A phenylalanine on a surface loop, with an arginine close by, marked the site that an antibody Fv was modelled to occupy on a BolA-like protein from Pseudomonadota. Every structure and effect described here came from computer prediction, not measurement.

Target sequence: MSHTPTLERISQALEPIFPIELRFTDYTRPEAGRAPAAGSLYHLFVISRRFEGLPKIDRHRIVYEYLKPFIGHGIHNINMTLLAPSESRH

Starting Fv sequence: VH: EVQLVQSGAEVKKPGESLKISCKGSGYTFTDYYIGWVRQMPGKGLEWMGIIDPDNSYTRYSPSFQGQVTISADKSITTAYLQWSSLKASDTAMYYCARSQPGNPGLFSHWGQGTLVTVSS VL: DIVMTQTPLSSPVTLGQPASISCRSSQSLLLFPGSNLLYWLQQRPGQPPRLLIYEGSNRASGVPDRFSGSGAGTDFTLKISRVEAEDVGVYYCMQTRRLPLTFGGGTKVEIK

Folding the sequences together gives this model.
Amino acid sequence: MSHTPTLERISQALEPIFPIELRFTDYTRPEAGRAPAAGSLYHLFVISRRFEGLPKIDRHRIVYEYLKPFIGHGIHNINMTLLAPSESRH
Amino acid sequence: EVQLVQSGAEVKKPGESLKISCKGSGYTFTDYYIGWVRQMPGKGLEWMGIIDPDNSYTRYSPSFQGQVTISADKSITTAYLQWSSLKASDTAMYYCARSQPGNPGLFSHWGQGTLVTVSS
Amino acid sequence: DIVMTQTPLSSPVTLGQPASISCRSSQSLLLFPGSNLLYWLQQRPGQPPRLLIYEGSNRASGVPDRFSGSGAGTDFTLKISRVEAEDVGVYYCMQTRRLPLTFGGGTKVEIK
């Protein structure tokens, strides 16, 4: 299984939650002034109906399990913004 | 009461087009996904694809990509399955099913089915 | 694609006796402990499918308690503790861990 976290691979892994919107940003480039000491830094933004009615800890757990092949193998640090559609229309 | 009512049985010839419908009632149509499932005569179930009726975002099984079109008209709470050119091998029962947003594969409510017969 | 394999293909059962249906997946269906993305459907003769069990072991609304689901990972079982005449039909497992969604080939339960 590939561990390189590309937008394509992240999108494939998250297909089962049927994302309305998905953005995956790589902040590991040296020119950004701060690279993580031990690896990569990413930000993931997802809007999905899967998150409706769930507290943030449960949303994080769900996404973490879908992305588990990458965690510790290409994603060392990841910040997640995980929204239900009702939260993005305010 | 949640209901999915499908259009009636169809008898068609190869090469003809067809659009069958699945009308949802008793719930907010745009809050749930609609999936389509094929059952060939005497055979098992095959997932064809799923649509989010709120934005028409659609996912197809690879076996059906390019073979059918899944669409929805939220103004009349109806989902559609459409062929541009039917084949005899399209003879089957077709089911629509409502999928829970929090669990997209949880098909808790099913339509009664539409029998499509394609023969020359 | 995740391949779903059901056994047996046919299960003739005496009324009042138990039936057991196996479903094996080619990949783990586990999302997290206690959450396996495995579903059981019942299709009675001439009827649409009906949801019986969701997420491996949870009975859907209106499903009698003689139906139970168990298993985890790649091996799952549907049990009917005492088969009744109305239980005749074909039972399918289905997974939602990955797209495309895939079904098992079905197990026909019939009265002998």
């Amino acid at each position: 299984m590939s561990h390189t976290p590309t937008l394509e691979r992240i999108s494939q892994a998250l297909e089962p939650i049927f994302p309305i919107e998905l953005r995956f940003t790589d902040y590991t480039r040296p020119e950004a002034g701060r690279a993580p000491a031990a690896g990569s830094l990413y930000h993931l933004f997802v809007i999905s109906r899967r998150f409706e009615g769930l507290p943030k800890i449960d949303r994080h757990r769900i996404v973490y399990e879908y992305l588990k092949p990458f965690i510790g193998h290409g994603i060392h640090n990841i910040n997640m913004t995980l929204l239900a559609p009702s939260e993005s229309r305010h | 009461e949640v209901q999915l009512v499908q259009s009636g049985a169809e008898v068609k010839k190869p090469g003809e087009s067809l659009k069958i419908s699945c009308k949802g009632s008793g719930y907010t149509f745009t809050d749930y996904y609609i999936g389509w499932v094929r059952q060939m005569p005497g055979k098992g179930l095959e997932w064809m694809g799923i649509i989010d009726p709120d934005n028409s975002y659609t996912r197809y099984s690879p076996s059906f990509q390019g073979q059918v079109t899944i669409s929805a008209d939220k103004s009349i709470t109806t989902a559609y399955l459409q062929w541009s050119s039917l084949k005899a091998s399209d003879t089957a029962m077709y089911y629509c099913a409502r999928s829970q947003p929090g669990n997209p594969g949880l098909f808790s409510h099913w339509g009664q089915g539409t029998l499509v017969t394609v023969s020359s | 694609d995740i391949v779903m394999t059901q056994t047996p293909l046919s299960s003739p059962v005496t009324l009042g006796q138990p039936a057991s249906i196996s479903c094996r997946s080619s990949q783990s269906l586990l999302l997290f402990p206690g959450s396996n993305l495995l579903y059981w459907l019942q299709q009675r003769p001439g009827q649409p499918p009906r949801l019986l069990i969701y997420e491996g072991s949870n009975r859907a609304s209106g499903v009698p308690d003689r139906f139970s689901g168990s298993g985890a990972g790649t091996d799952f079982t549907l049990k009917i503790s005492r088969v009744e005449a109305e239980d005749v039909g074909v039972y399918y497992c289905m997974q939602t861990r990955r797209l495309p969604l895939t079904f098992g080939g079905g197990t026909k339960v019939e009265i002998k």

Antibody residues are labelled heavy or light, unlabelled residues belong to the target, and numbering is sequential along each chain. At the start, the heavy chain gathered around Phe18 and Arg49, while the light chain lay mainly against the helix bearing Arg61, Ile62, Glu65 and Tyr66. Each mutant was made from, and compared with, the best design so far, called the baseline.

The first mutant, light Pro33Trp, replaced a CDR-L1 proline that grazed Arg61. It was expected to be a weaker binder. No reliable pose emerged, but the bulky indole may have fitted poorly, or the loop may have needed proline's stiffness.

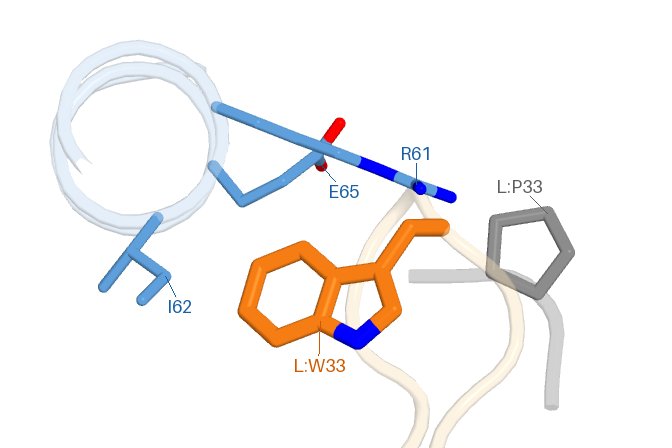
Light Pro33Trp is overlaid on the baseline pose near Arg61, Ile62 and Glu65, with the old side chain gray, the new one orange and target residues blue. The close-ups each come from a single predicted structure, whose polar contacts are dashed; the discussion ignores those that don't recur across predictions.

Heavy Tyr33Asp + heavy Leu106Ala changed a CDR-H1 tyrosine lying against Phe18 and Arg49 and a CDR-H3 leucine with no lasting target contact. The prediction was for a weaker binder. The complex could not be placed with confidence, and this pair alone could not show which swap mattered.

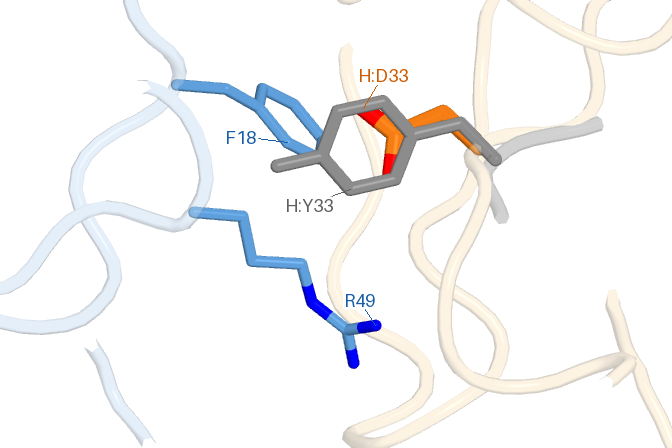
Heavy Tyr33Asp from the double mutant is overlaid on the baseline pose beside Phe18 and Arg49.

Heavy Tyr33Asp was then made alone, removing the same ring from Phe18 and Arg49. This too was expected to bind more weakly, so the aspartate sufficed for a loss. The pose was uncertain, but a charge beside the nonpolar Phe18 probably cost more than any attraction to Arg49 repaid.

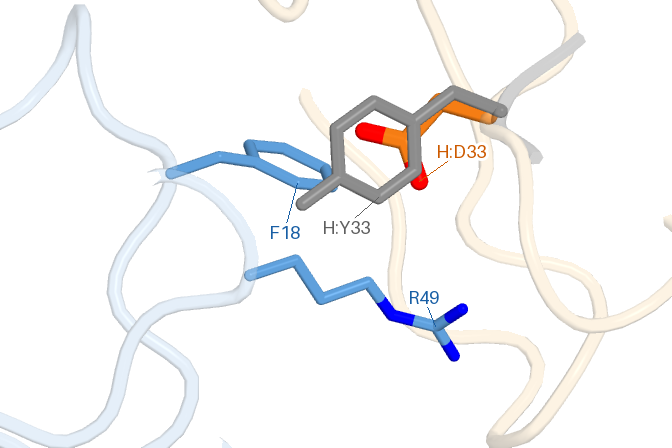
Heavy Tyr33Asp alone is overlaid on the baseline pose with Phe18 and Arg49.

In CDR-H3, heavy Pro101Leu replaced a proline resting on Arg49. A weaker binder was predicted, with no dependable pose. Leucine may have loosened the loop while offering nothing to the polar surface opposite.

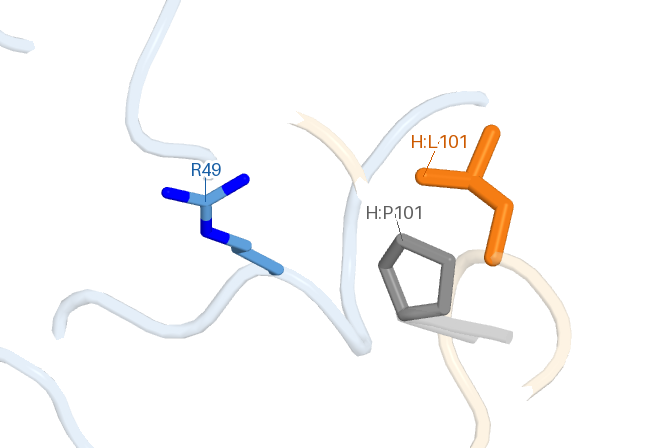
Heavy Pro101Leu is superimposed on the baseline pose next to Arg49.

Light Phe32Leu exchanged a CDR-L1 ring that lay across Arg61, Ile62 and Glu65. The mutant was expected to be a stronger binder and became the baseline. The leucine met Asp58, Arg61 and Ile62, while light Leu31 reached Ile62 and light Arg97 gained a salt bridge to Glu65 and a backbone hydrogen bond with Tyr66. The smaller side chain apparently let its neighbors settle against the helix.

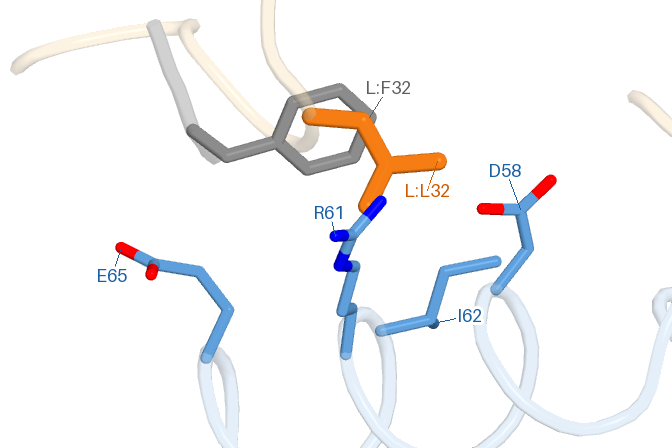
Light Phe32Leu is shown with Asp58, Arg61, Ile62 and Glu65.

Light Arg98Tyr altered a CDR-L3 residue that only brushed Pro16. Predicted binding was about the same, and the baseline stood. Although heavy Pro104 picked up Arg50, the tyrosine itself still only skimmed Pro16, suggesting a peripheral position.

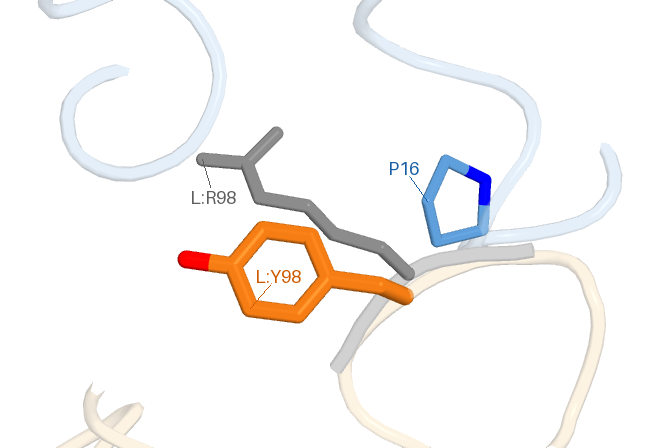
Light Arg98Tyr is shown beside Pro16.

Heavy Tyr33Leu put an aliphatic side chain in place of the ring touching Phe18 and Arg49. A stronger binder was expected, and the swap was carried forward. Leucine kept Phe18 but let go of Arg49, and heavy Pro104 came against Arg50. Set beside the aspartate result, this suggested that the position needed nonpolar character rather than an aromatic ring.

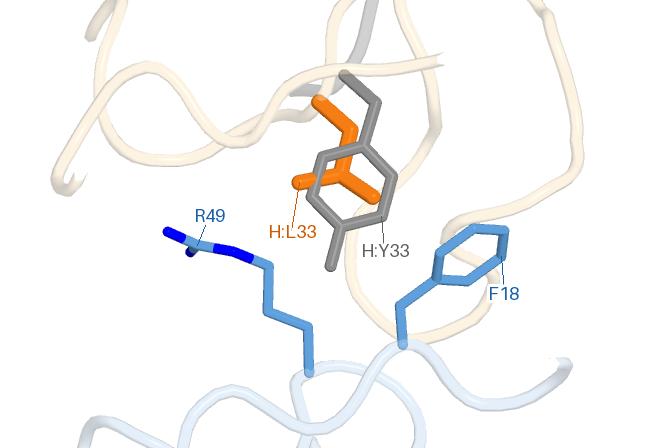
Heavy Tyr33Leu appears with Phe18 and Arg49.

Light Leu32Phe + light Leu37Ala changed the CDR-L1 leucine seated on Asp58, Arg61 and Ile62, and another at the fringe of Arg50 and Tyr66. This mutant was expected to be a far weaker binder and had no trustworthy pose. Restoring phenylalanine plausibly undid the earlier gain, but the alanine's share was unknown.

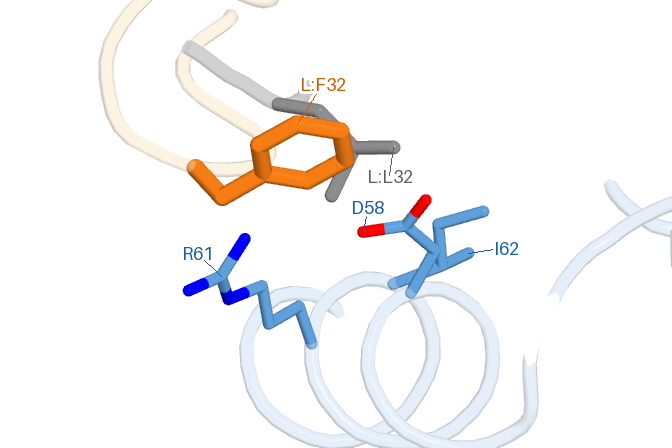
Light Leu32Phe is drawn with Asp58, Arg61 and Ile62.

Light Leu31Phe enlarged a CDR-L1 side chain nestled among Ile62, Glu65 and Tyr66. Much weaker binding was predicted. No clear pose was found, though a rigid ring may have been too large for the space against the helix.

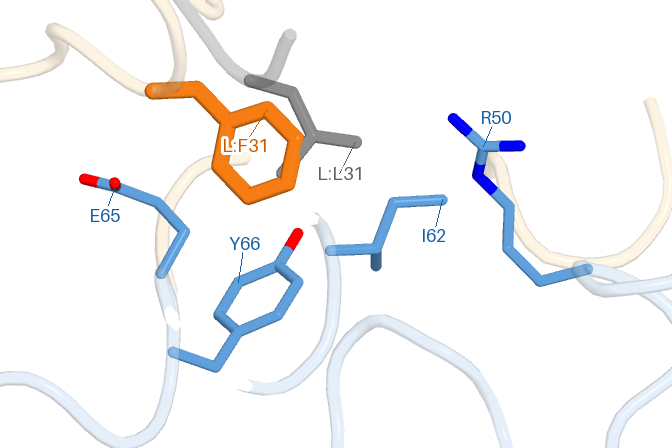
Light Leu31Phe is shown among Arg50, Ile62, Glu65 and Tyr66.

In CDR-H2, heavy Arg59Leu replaced an arginine that leaned on Phe18. The result was expected to be a weaker binder. Yet leucine touched both Glu15 and Phe18, and light Leu99 gained Pro16, so the contacts did not explain the loss. Positive charge near Glu15, the arginine's salt bridge partner in the starting design, may have mattered.

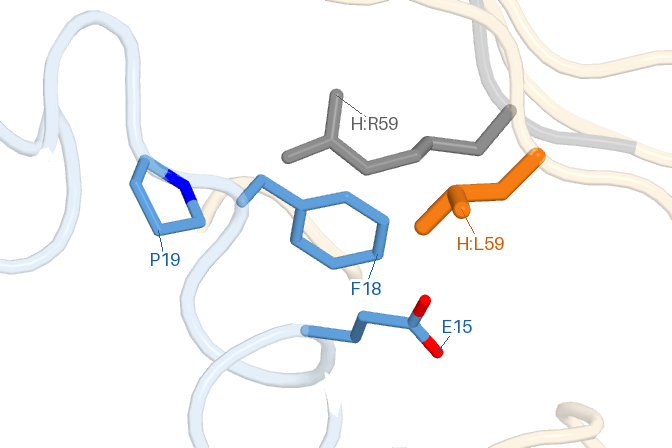
Heavy Arg59Leu appears beside Glu15, Phe18 and Pro19.

Heavy Asp54Glu + light Arg97Asp lengthened a CDR-H2 acid, by now only grazing Arg49, and reversed the charge of the CDR-L3 residue bonded to Glu65 and Tyr66. The expectation was a far weaker binder, without a settled pose. Repulsion between the new aspartate and Glu65 was a plausible cause, although neither swap was tested alone.

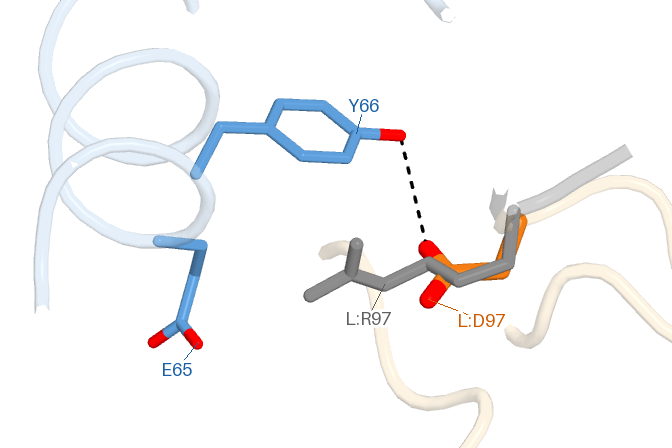
Light Arg97Asp is shown with Glu65 and Tyr66.

Heavy Gly102Trp + light Leu31Gly replaced a CDR-H3 glycine that made a backbone hydrogen bond with Arg50 and the leucine lying on Ile62, Glu65 and Tyr66. Predicted binding fell sharply, and the pose was unresolved. Crowding by tryptophan, loss of the leucine's packing, or both could have been responsible.

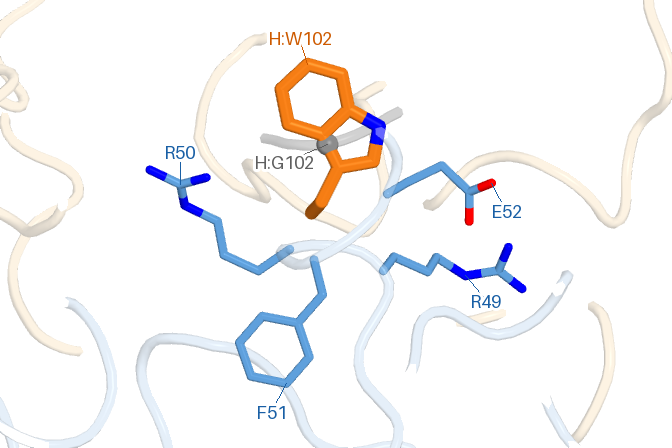
Heavy Gly102Trp is overlaid on the baseline pose near Arg49, Arg50, Phe51 and Glu52.

Heavy Arg59Phe + light Thr96Tyr put rings in place of the arginine on Phe18 and a CDR-L3 threonine lightly touching Pro16 and Tyr66. The pair was expected to make a much weaker binder. With no reliable pose, lost charge near Glu15 and added bulk in CDR-L3 both remained possible reasons.

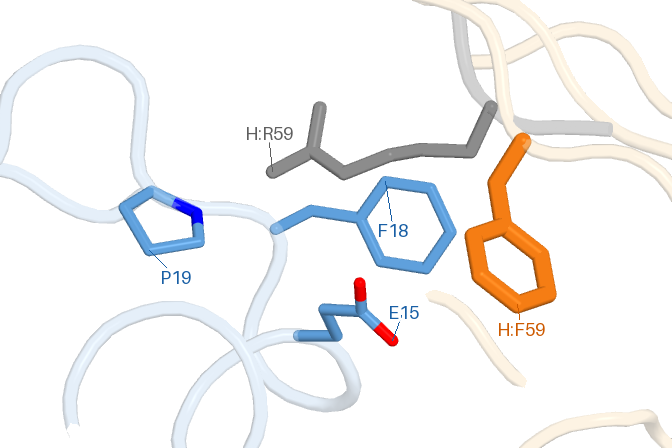
Heavy Arg59Phe is drawn with Glu15, Phe18 and Pro19.

Heavy Pro101Tyr changed the CDR-H3 proline, which in this baseline had no persistent target contact. Expected to be a stronger binder, the mutant became the new baseline. Tyrosine lay against Arg49 and Glu52 and formed a hydrogen bond to Glu52. Its reach and polar tip probably suited this charged patch as leucine had not, though leucine was tried in an earlier background.

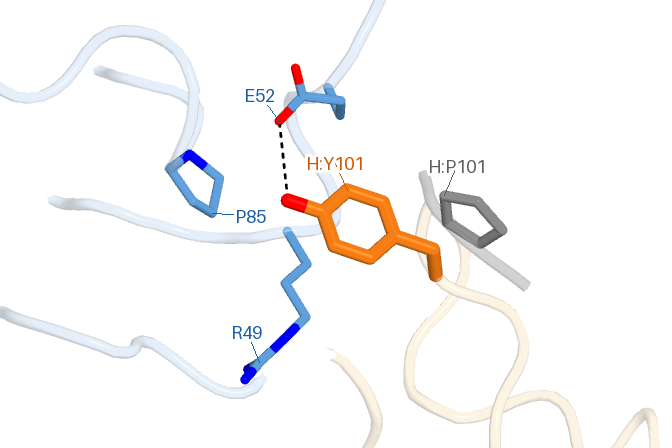
Heavy Pro101Tyr is shown with Arg49, Glu52 and Pro85.

Light Arg97Trp replaced the arginine that formed a salt bridge with Glu65 and rested on Tyr66. Binding was expected to be essentially unchanged, and the swap was not kept. Tryptophan covered both residues and preserved the backbone hydrogen bond with Tyr66, so broader packing may have offset the lost salt bridge.

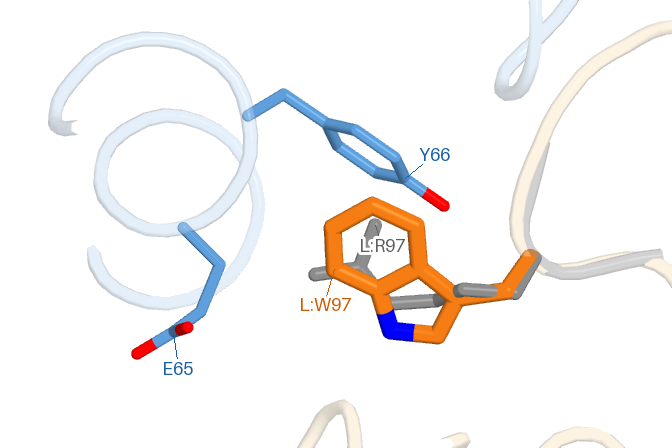
Light Arg97Trp appears next to Glu65 and Tyr66.

Heavy Tyr57His + light Leu31Val altered a CDR-H2 tyrosine skimming Glu15 and the leucine then touching Ile62 and Tyr66. Neither a stronger nor a weaker binder was predicted, so the baseline stayed. Histidine just reached Ile20, and valine kept Ile62 but lost Tyr66. A smaller aliphatic residue seemed tolerable there, unless the swaps offset each other.

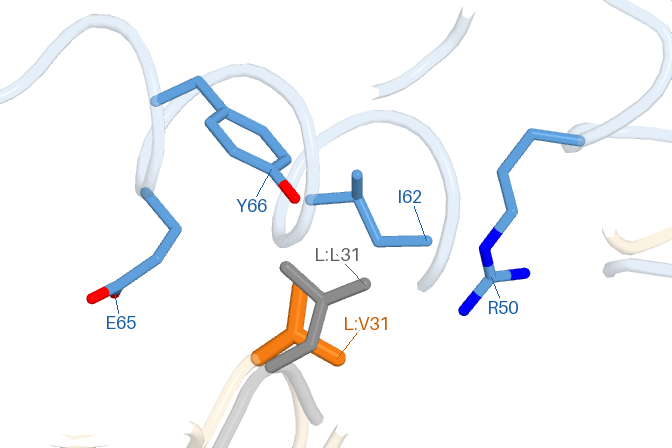
Light Leu31Val is shown among Arg50, Ile62, Glu65 and Tyr66.

Light Leu37Lys introduced a charge where leucine had made glancing contact with Arg50 and Tyr66. The mutant was expected to be a far weaker binder. Its pose was uncertain, but lysine may have repelled Arg50 or been partly buried without a partner.

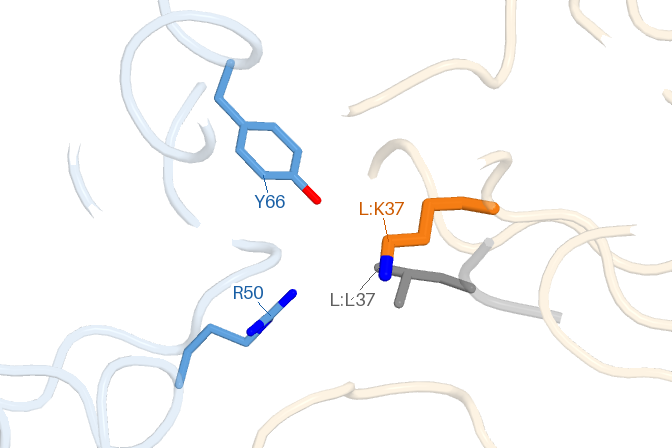
Light Leu37Lys is drawn beside Arg50 and Tyr66.

Heavy Ile50Ser + light Arg97Lys changed a CDR-H2 isoleucine lying on Phe18 and the arginine holding Glu65 and Tyr66. A stronger binder was expected, and both swaps were kept. Serine scarcely reached Phe18, but heavy Leu33 gained Arg49. Lysine retained the salt bridge and the Tyr66 interactions while adding packing against Glu65. The interface may have seated more snugly, though neither swap could be credited alone.

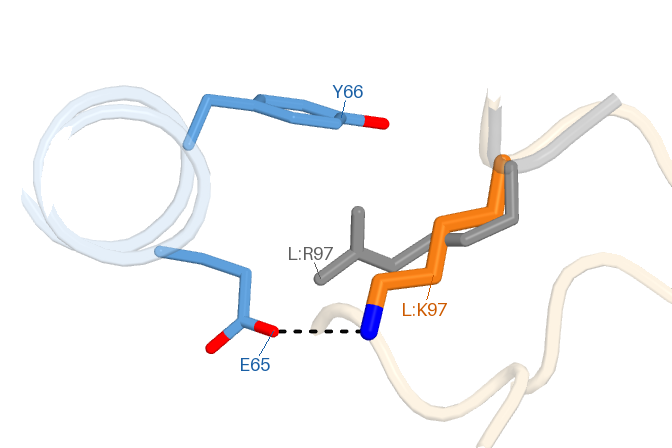
Light Arg97Lys is shown with Glu65 and Tyr66.

That mutant was the best design overall and was expected to be a far stronger binder than the starting Fv. It carried heavy Tyr33Leu + heavy Ile50Ser + heavy Pro101Tyr + light Phe32Leu + light Arg97Lys.

Final Fv sequence: VH: EVQLVQSGAEVKKPGESLKISCKGSGYTFTDYLIGWVRQMPGKGLEWMGSIDPDNSYTRYSPSFQGQVTISADKSITTAYLQWSSLKASDTAMYYCARSQYGNPGLFSHWGQGTLVTVSS VL: DIVMTQTPLSSPVTLGQPASISCRSSQSLLLLPGSNLLYWLQQRPGQPPRLLIYEGSNRASGVPDRFSGSGAGTDFTLKISRVEAEDVGVYYCMQTKRLPLTFGGGTKVEIK

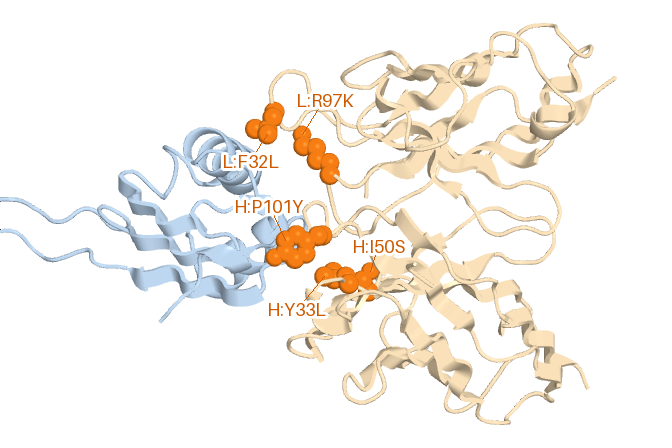
The whole final complex is shown with the target pale blue, the binder pale orange and the side chains that differ from the start as orange spheres.

Around Phe18, the predictions favored nonpolar packing, supplied by heavy Leu33, heavy Pro104 and light Leu99, together with heavy Arg59, which also paired with Glu15. The charged patch nearby called for polar partners. Arg49 was held by a salt bridge from heavy Asp52 and backbone hydrogen bonds from heavy Thr30 and heavy Asp31, while Glu52 suited a tyrosine at heavy position 101. Along the helix, the predictions favored medium-sized aliphatic side chains at light positions 31 and 32, and a long side chain at light position 97 spanning Glu65 and Tyr66. The best design used lysine there, although tryptophan had matched arginine.

The swaps to avoid, by the same predictions, were aromatic rings at light positions 31 to 33, aspartate at heavy position 33, leucine at heavy positions 59 and 101, and lysine at light position 37 near Arg50. An acid at light position 97 and bulk at heavy position 102 or light position 96 also looked unfavorable, but that evidence came only from paired swaps.